# Designing a minibinder against a peptidase S26 domain

The starting design is a 66-residue minibinder that lays its strands against a peptidase S26 domain-containing protein from Streptosporangiales, meeting mostly loops and short helical stretches. All structures and outcomes here are computed predictions, with no binding measured.

Target: MRSRLHRRLLLLVVPLAASALLVARRRLVVVRVRGTSMVPTLQPGDRVLLRRAPAERLRRGQIVVLEPIGLEGQWGTGPLPDPAAADWLVKRIAAMPGDPVPEEVVDQQGLPAGTVVPPGQLVVLGDGVHSSDSRVWGYVPFDRVLGVMLRPLSSMS

Starting design: MKRPYDGEVEPEELKKLKFEKKLSNNIYRYVYPLPDGDELVYLVFALYDKREGRYRYFVFIFRVER

Folding the sequences together gives this model.
Amino acid sequence: MRSRLHRRLLLLVVPLAASALLVARRRLVVVRVRGTSMVPTLQPGDRVLLRRAPAERLRRGQIVVLEPIGLEGQWGTGPLPDPAAADWLVKRIAAMPGDPVPEEVVDQQGLPAGTVVPPGQLVVLGDGVHSSDSRVWGYVPFDRVLGVMLRPLSSMS
Amino acid sequence: MKRPYDGEVEPEELKKLKFEKKLSNNIYRYVYPLPDGDELVYLVFALYDKREGRYRYFVFIFRVER
């Protein structure tokens, strides 16, 4: 009785623990900063801890992690890839729907003066001088955002 | 595995790549074959910088497996 019950409990606990760990991995993502697009806020090599966030919790000024524009120059649709298996960009939300599009983005994208960000889209900018961001790509769909930076992870030095 | 490089490149770096196609008004696709049969794909975004009076080029770089 005891050995058979312990075996049945182990058969249940191990799959549940594995599933819970997989779910936790999907909610928390560590991304290493590459390039200088977020300097001086984040340095190349910094690690960023983020949590997946729904669109309604996004706010201007937050640092977000997002799926880059695809190989054909179009944003993806549908579910985001597994965070561990994909490449991610780190940028700051500069404007949310209803906010004015920043002047530099208006100018570079040839938008009318006074344009506001449409529903379901956001404008992102890197903090660095050499950032590829909405100035060159335009709007980013909400559904390409994986999550919001919770904190940078400390350097070991 | 795809790991985009997010940054600015100088025009000389683009000369080393094989132009593939124009995707839109300011987005171009270049490729660079690798010895193992994979290739690097560069999405190149052109931006005219009024302050400097020149084009600046920004890239995403993907490694595409074969």

Binder Phe45 and Phe60 rest against target Ile69 and Trp137, while Leu43 and Phe62 cover target Leu71. Binder Lys21 and Arg29 form salt bridges with target Glu72. Each candidate edits the binder and is compared with the reference, the best design so far.

## 1. Position 58

Problem: What follows from changing Phe58 to Leu in strand 5?

Solution: Predicted binding improves, and this candidate becomes the reference. Phenylalanine lies across target His130, Ser131 and Ser132, whereas leucine keeps only Ser132. A smaller side chain may suit this polar loop, though the contacts alone do not explain the gain.

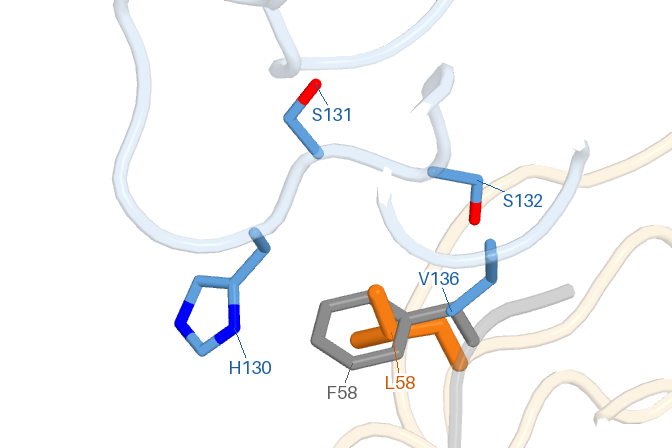
Phe58 to Leu beside target His130, Ser131 and Ser132, with the old side chain gray, the new one orange and target residues blue. These views use one predicted model apiece and draw its polar contacts as dashes; the description keeps to bonds found in a majority of the models.

## 2. Positions 3 and 4

Problem: How does strand 1 respond to Arg3 to Leu with Pro4 to Leu?

Solution: The candidate ranks better, so both edits are kept. Arg3 only grazes target Arg34 and Asp87 in the reference; Leu3 packs against Asp87 and hydrogen-bonds to it through the backbone. Position 4 makes no lasting contact either way, but binder Asp6 gains a salt bridge to target Lys91. Removing a positive charge near Arg34, or a rigid proline, may help the strand settle.

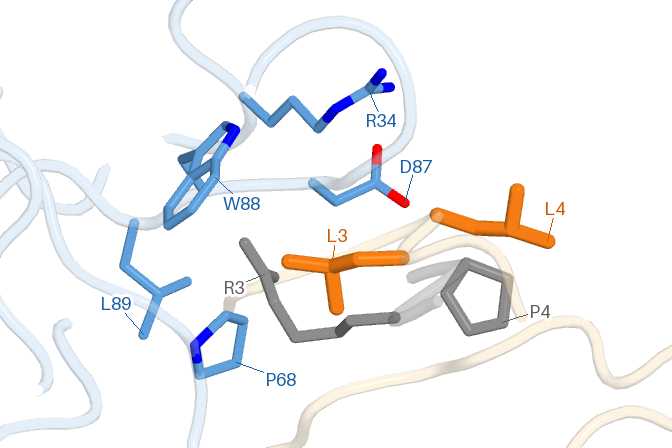
Arg3 to Leu and Pro4 to Leu near target Arg34 and Asp87.

## 3. Positions 7 and 47

Problem: What comes of Gly7 to Tyr in strand 1 with Leu47 to Thr in strand 4?

Solution: This is a much poorer predicted binder. Leu47 packs against target Gln108, Arg135 and Val136; threonine hydrogen-bonds to Gln108 and keeps Val136 but loses Arg135. Tyr7 finds no stable partner, where glycine skims target His130. Lost nonpolar cover or a disturbed first strand could be responsible.

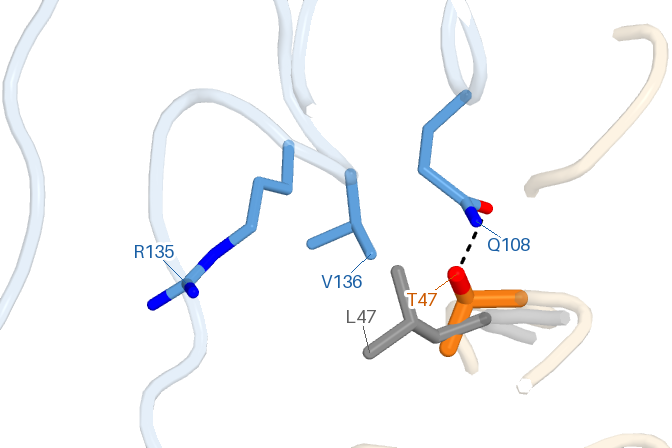
Leu47 to Thr beside target Gln108, Arg135 and Val136.

## 4. Positions 7 and 23

Problem: How do Gly7 to Lys and, in strand 2, Leu23 to Arg fare together?

Solution: Predicted binding is reduced. Arg23 keeps leucine's packing against target Glu72 and adds a hydrogen bond to its backbone, but no salt bridge. Lys7 has no consistent contact, and the bridge from binder Asp6 to target Lys91 disappears. Neither edit can be blamed alone.

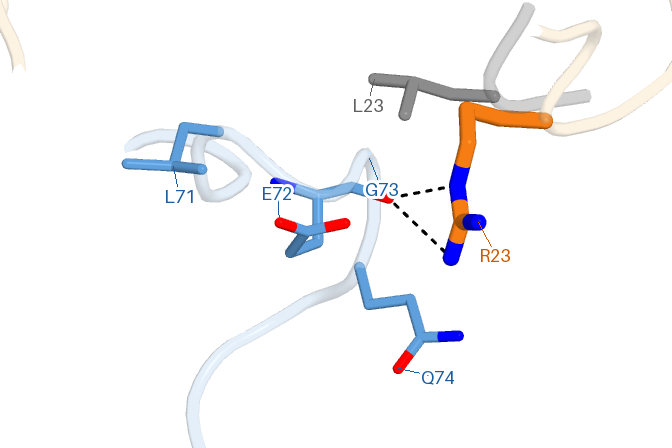
Leu23 to Arg near target Leu71, Glu72 and Gly73.

## 5. Position 43

Problem: What is the effect of Leu43 to Phe in strand 4?

Solution: The design ranks far worse. Leu43 packs against target Leu71, but with phenylalanine the binder cannot be placed reliably. The larger, rigid ring probably fits this spot poorly.

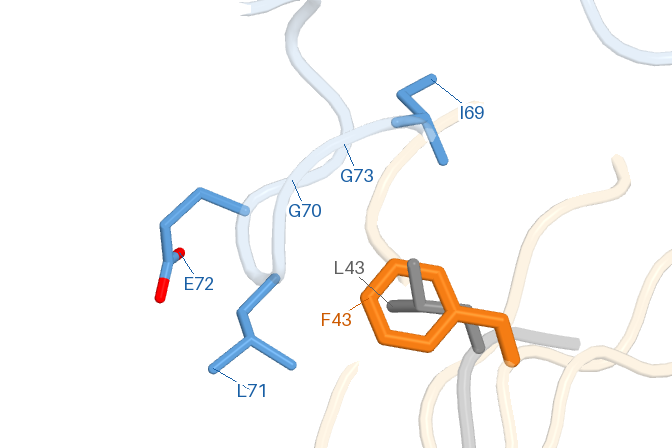
Leu43 to Phe beside the target loop from Ile69 to Gly73.

## 6. Positions 8 and 60

Problem: Where do Glu8 to Gln in strand 1 and Phe60 to Trp in strand 5 lead?

Solution: Predicted binding is essentially unchanged, and the reference stays. Gln8 retains the hydrogen bond to target His130 but not the packing. Trp60 keeps phenylalanine's contacts with target Ile69, Leu89, Ser132 and Trp137 and adds Pro68. Both seem tolerated, although opposing effects could cancel.

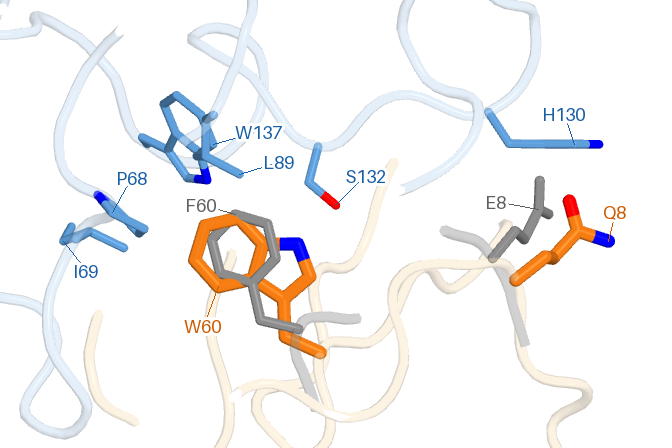
Phe60 to Trp and Glu8 to Gln, with target Pro68, Ile69, Leu89, His130 and Trp137.

## 7. Position 23

Problem: What does Leu23 to Ala do on its own?

Solution: It gives a poorer predicted binder. Alanine hardly reaches target Glu72 and Gly73, and polar links to target Lys91, Val129 and Val136 vanish elsewhere. Leucine's packing against Glu72 may help seat the whole binder.

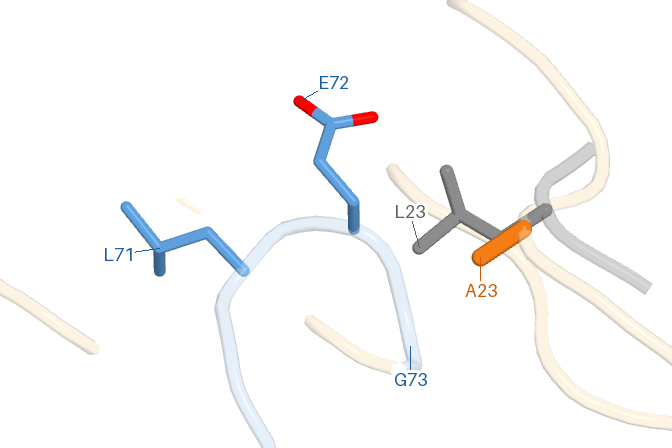
Leu23 to Ala near target Glu72 and Gly73.

## 8. Position 1

Problem: What happens with Met1 to Arg at the binder's N-terminus?

Solution: The candidate ranks about level and is not adopted. Both side chains lie against target Leu71, suggesting that a long, flexible chain suffices, charged or not.

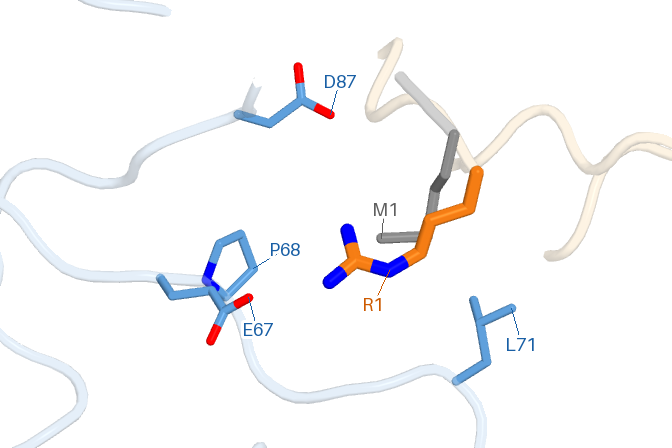
Met1 to Arg near target Pro68, Leu71 and Asp87.

## 9. Position 45

Problem: How does the design take Phe45 to Ile in strand 4?

Solution: Predicted binding is greatly reduced. Phe45 spans target Ile69, Ser132, Val136 and Trp137, while the isoleucine version has no dependable placement. A shorter, branched side chain probably cannot fill this largely hydrophobic patch.

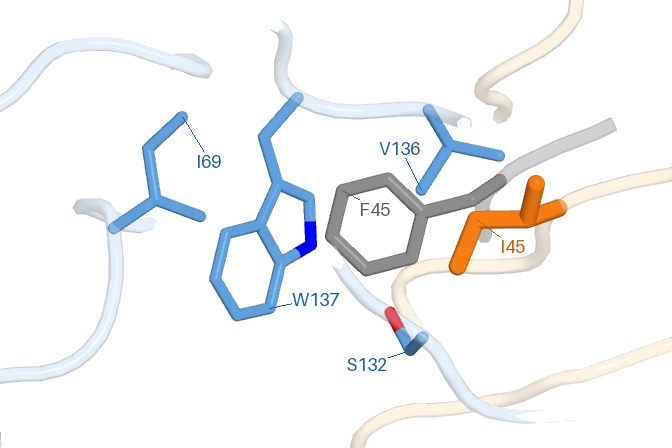
Phe45 to Ile among target Ile69, Ser132, Val136 and Trp137.

## 10. Positions 3 and 58

Problem: What results from Leu3 to Tyr with Leu58 to Phe?

Solution: The ranking hardly moves, so both leucines stay. Tyr3 loses the backbone hydrogen bond to target Asp87 but spreads over Arg34, Pro68 and Asp87 through Leu89. Leu58 touches target His130 through Ser132 in this reference; Phe58 trades His130 for Val136. Binder Phe45 loses target Ile69 and Ser132, which may offset the added packing.

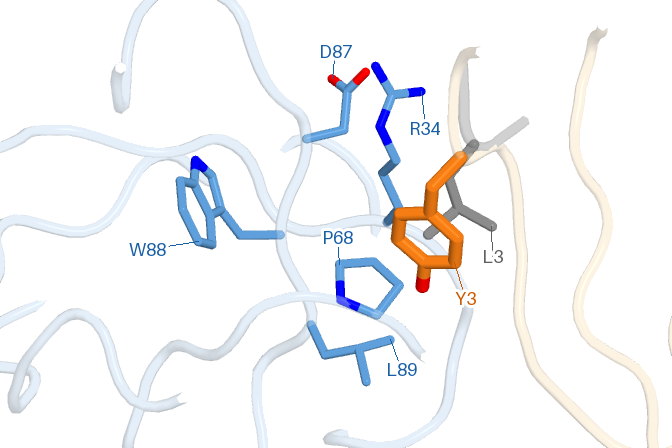
Leu3 to Tyr beside target Arg34, Pro68, Asp87, Trp88 and Leu89.

## 11. Positions 23 and 58

Problem: How does Leu23 to Glu combined with Leu58 to Tyr compare?

Solution: It ranks far worse, and no trustworthy arrangement of the complex emerges. Glu23 may be repelled by target Glu72, where leucine packs, or Tyr58 may crowd the target's His130 loop. The pairing leaves the cause open.

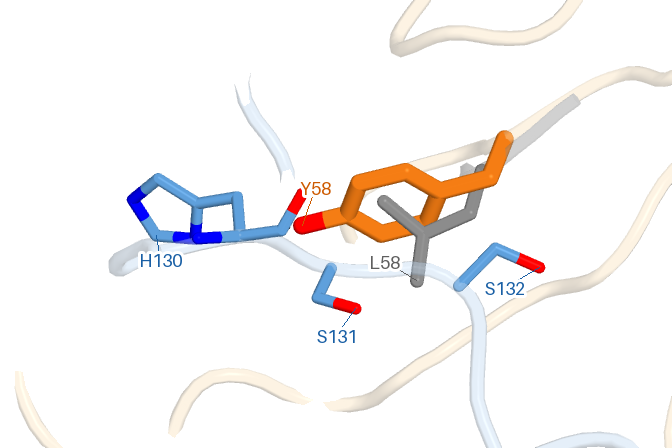
Leu58 to Tyr near target His130, Ser131 and Ser132.

## 12. Positions 6 and 26

Problem: What follows from Asp6 to Glu in strand 1 with Asn26 to His in a loop?

Solution: This is a better predicted binder and the new reference. The longer Glu6 keeps the salt bridge to target Lys91 and also hydrogen-bonds to target Ser37. His26 exchanges asparagine's hydrogen bond to the target Val136 backbone for one to the Gln108 backbone, and its ring packs against both residues. Either edit may contribute.

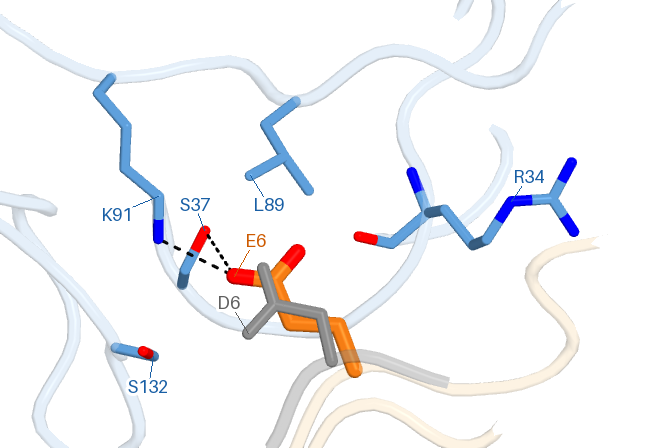
Asp6 to Glu beside target Ser37 and Lys91.

## 13. Position 62

Problem: What does Phe62 to Trp in strand 5 change?

Solution: Predicted binding improves, and the edit is carried forward. Phenylalanine touches only target Leu71; tryptophan also reaches Pro68 and Asp87. Its broader ring likely covers surface previously left open.

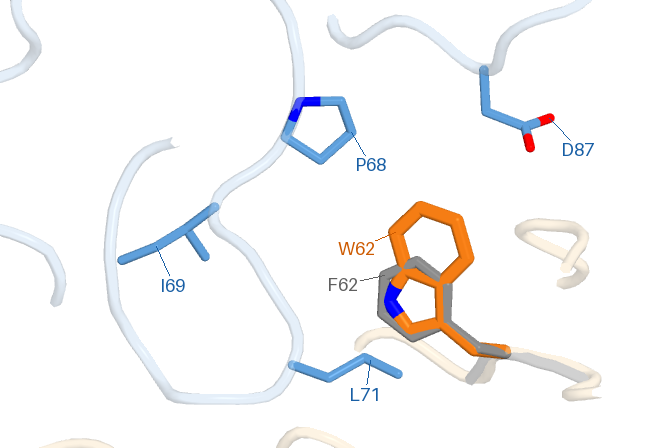
Phe62 to Trp among target Pro68, Leu71 and Asp87.

## 14. Position 56

Problem: How does Arg56 to Ile in strand 5 fare?

Solution: Predicted binding stays about the same, and arginine is retained. Its hydrogen bond to the target Val129 backbone gives way to isoleucine packing against His130, so that bond appears replaceable.

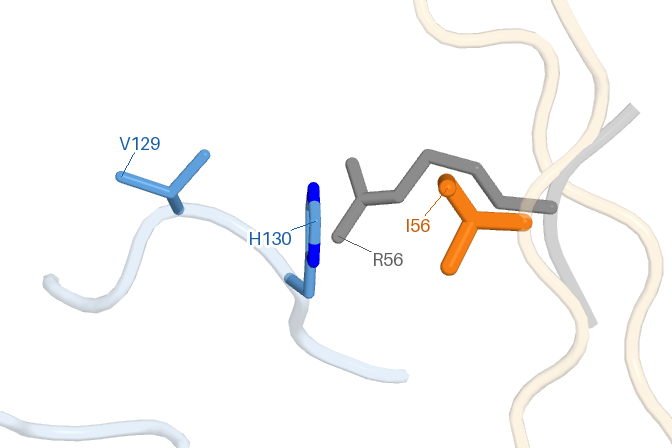
Arg56 to Ile near target Val129 and His130.

## 15. Position 23

Problem: What comes of Leu23 to Tyr?

Solution: The candidate ranks worse. Tyrosine keeps leucine's contacts with target Glu72 and Gly73, packs against Leu71, and hydrogen-bonds to Glu72 and the Leu71 backbone. However, binder Leu43 loses target Leu71 as binder Val41 picks it up. The ring may disturb neighbouring packing.

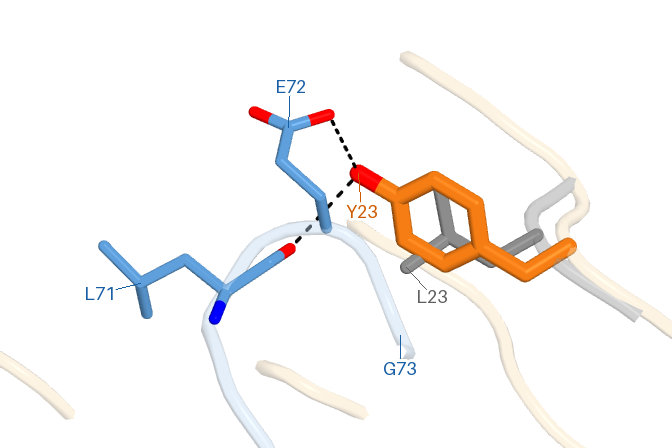
Leu23 to Tyr beside target Leu71, Glu72 and Gly73.

## 16. Positions 56 and 64

Problem: What is the effect of Arg56 to Leu with Val64 to Ala, both in strand 5?

Solution: Predicted binding is reduced. Like isoleucine, Leu56 swaps the hydrogen bond to target Val129 for packing against His130. Ala64 loses valine's faint touch on target Leu71. Since Ile56 is tolerated, suspicion falls on Ala64, a weaker strand former, but neither edit is tested alone.

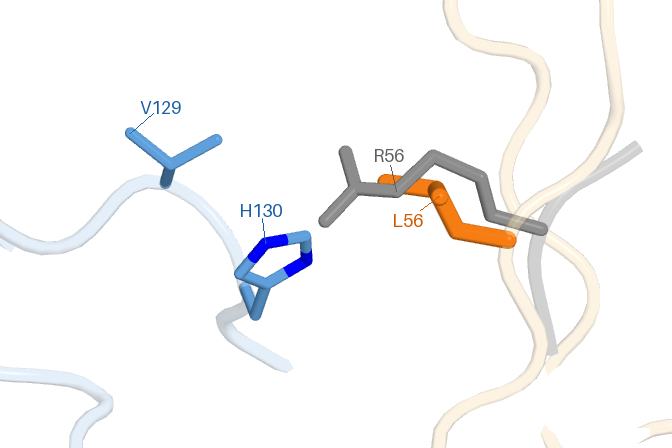
Arg56 to Leu near target Val129 and His130.

## The best design

Candidate 13 ranks best, far above the start, with a confidently predicted interface. It carries Arg3 to Leu, Pro4 to Leu, Asp6 to Glu, Asn26 to His, Phe58 to Leu and Phe62 to Trp.

Final design: MKLLYEGEVEPEELKKLKFEKKLSNHIYRYVYPLPDGDELVYLVFALYDKREGRYRYLVFIWRVER

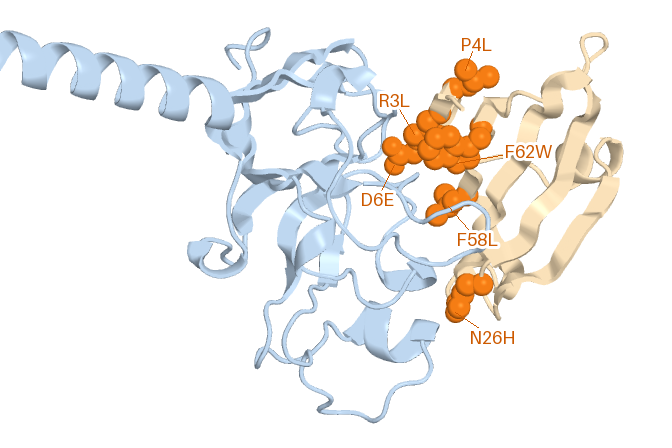
The final complex, with the target pale blue, the binder pale orange and side chains that differ from the start as orange spheres.

## What this target wants

The predictions favor a fitted hydrophobic core: phenylalanine at binder position 45 and an aromatic at 60 around target Trp137, with leucine at 43 and tryptophan at 62 over target Leu71. Leucine suits position 23 by target Glu72 and position 58 by Ser132, and is present at 3 and 47 in the best design.

Around this core, the favored design pairs binder Glu6 with target Lys91 and Ser37, Glu8 with His130, and His26 with Gln108. Binder Lys21 and Arg29 bridge to target Glu72, though neither is varied. Positions 1 and 56 allow some freedom.

The predictions argue against phenylalanine at 43, isoleucine at 45, and alanine or tyrosine at 23. Replacing Gly7, Leu47 or Val64, or putting a charge at 23, is suspect only from paired edits. Extra contacts do not reliably improve predicted binding, so check what each new side chain costs its neighbours.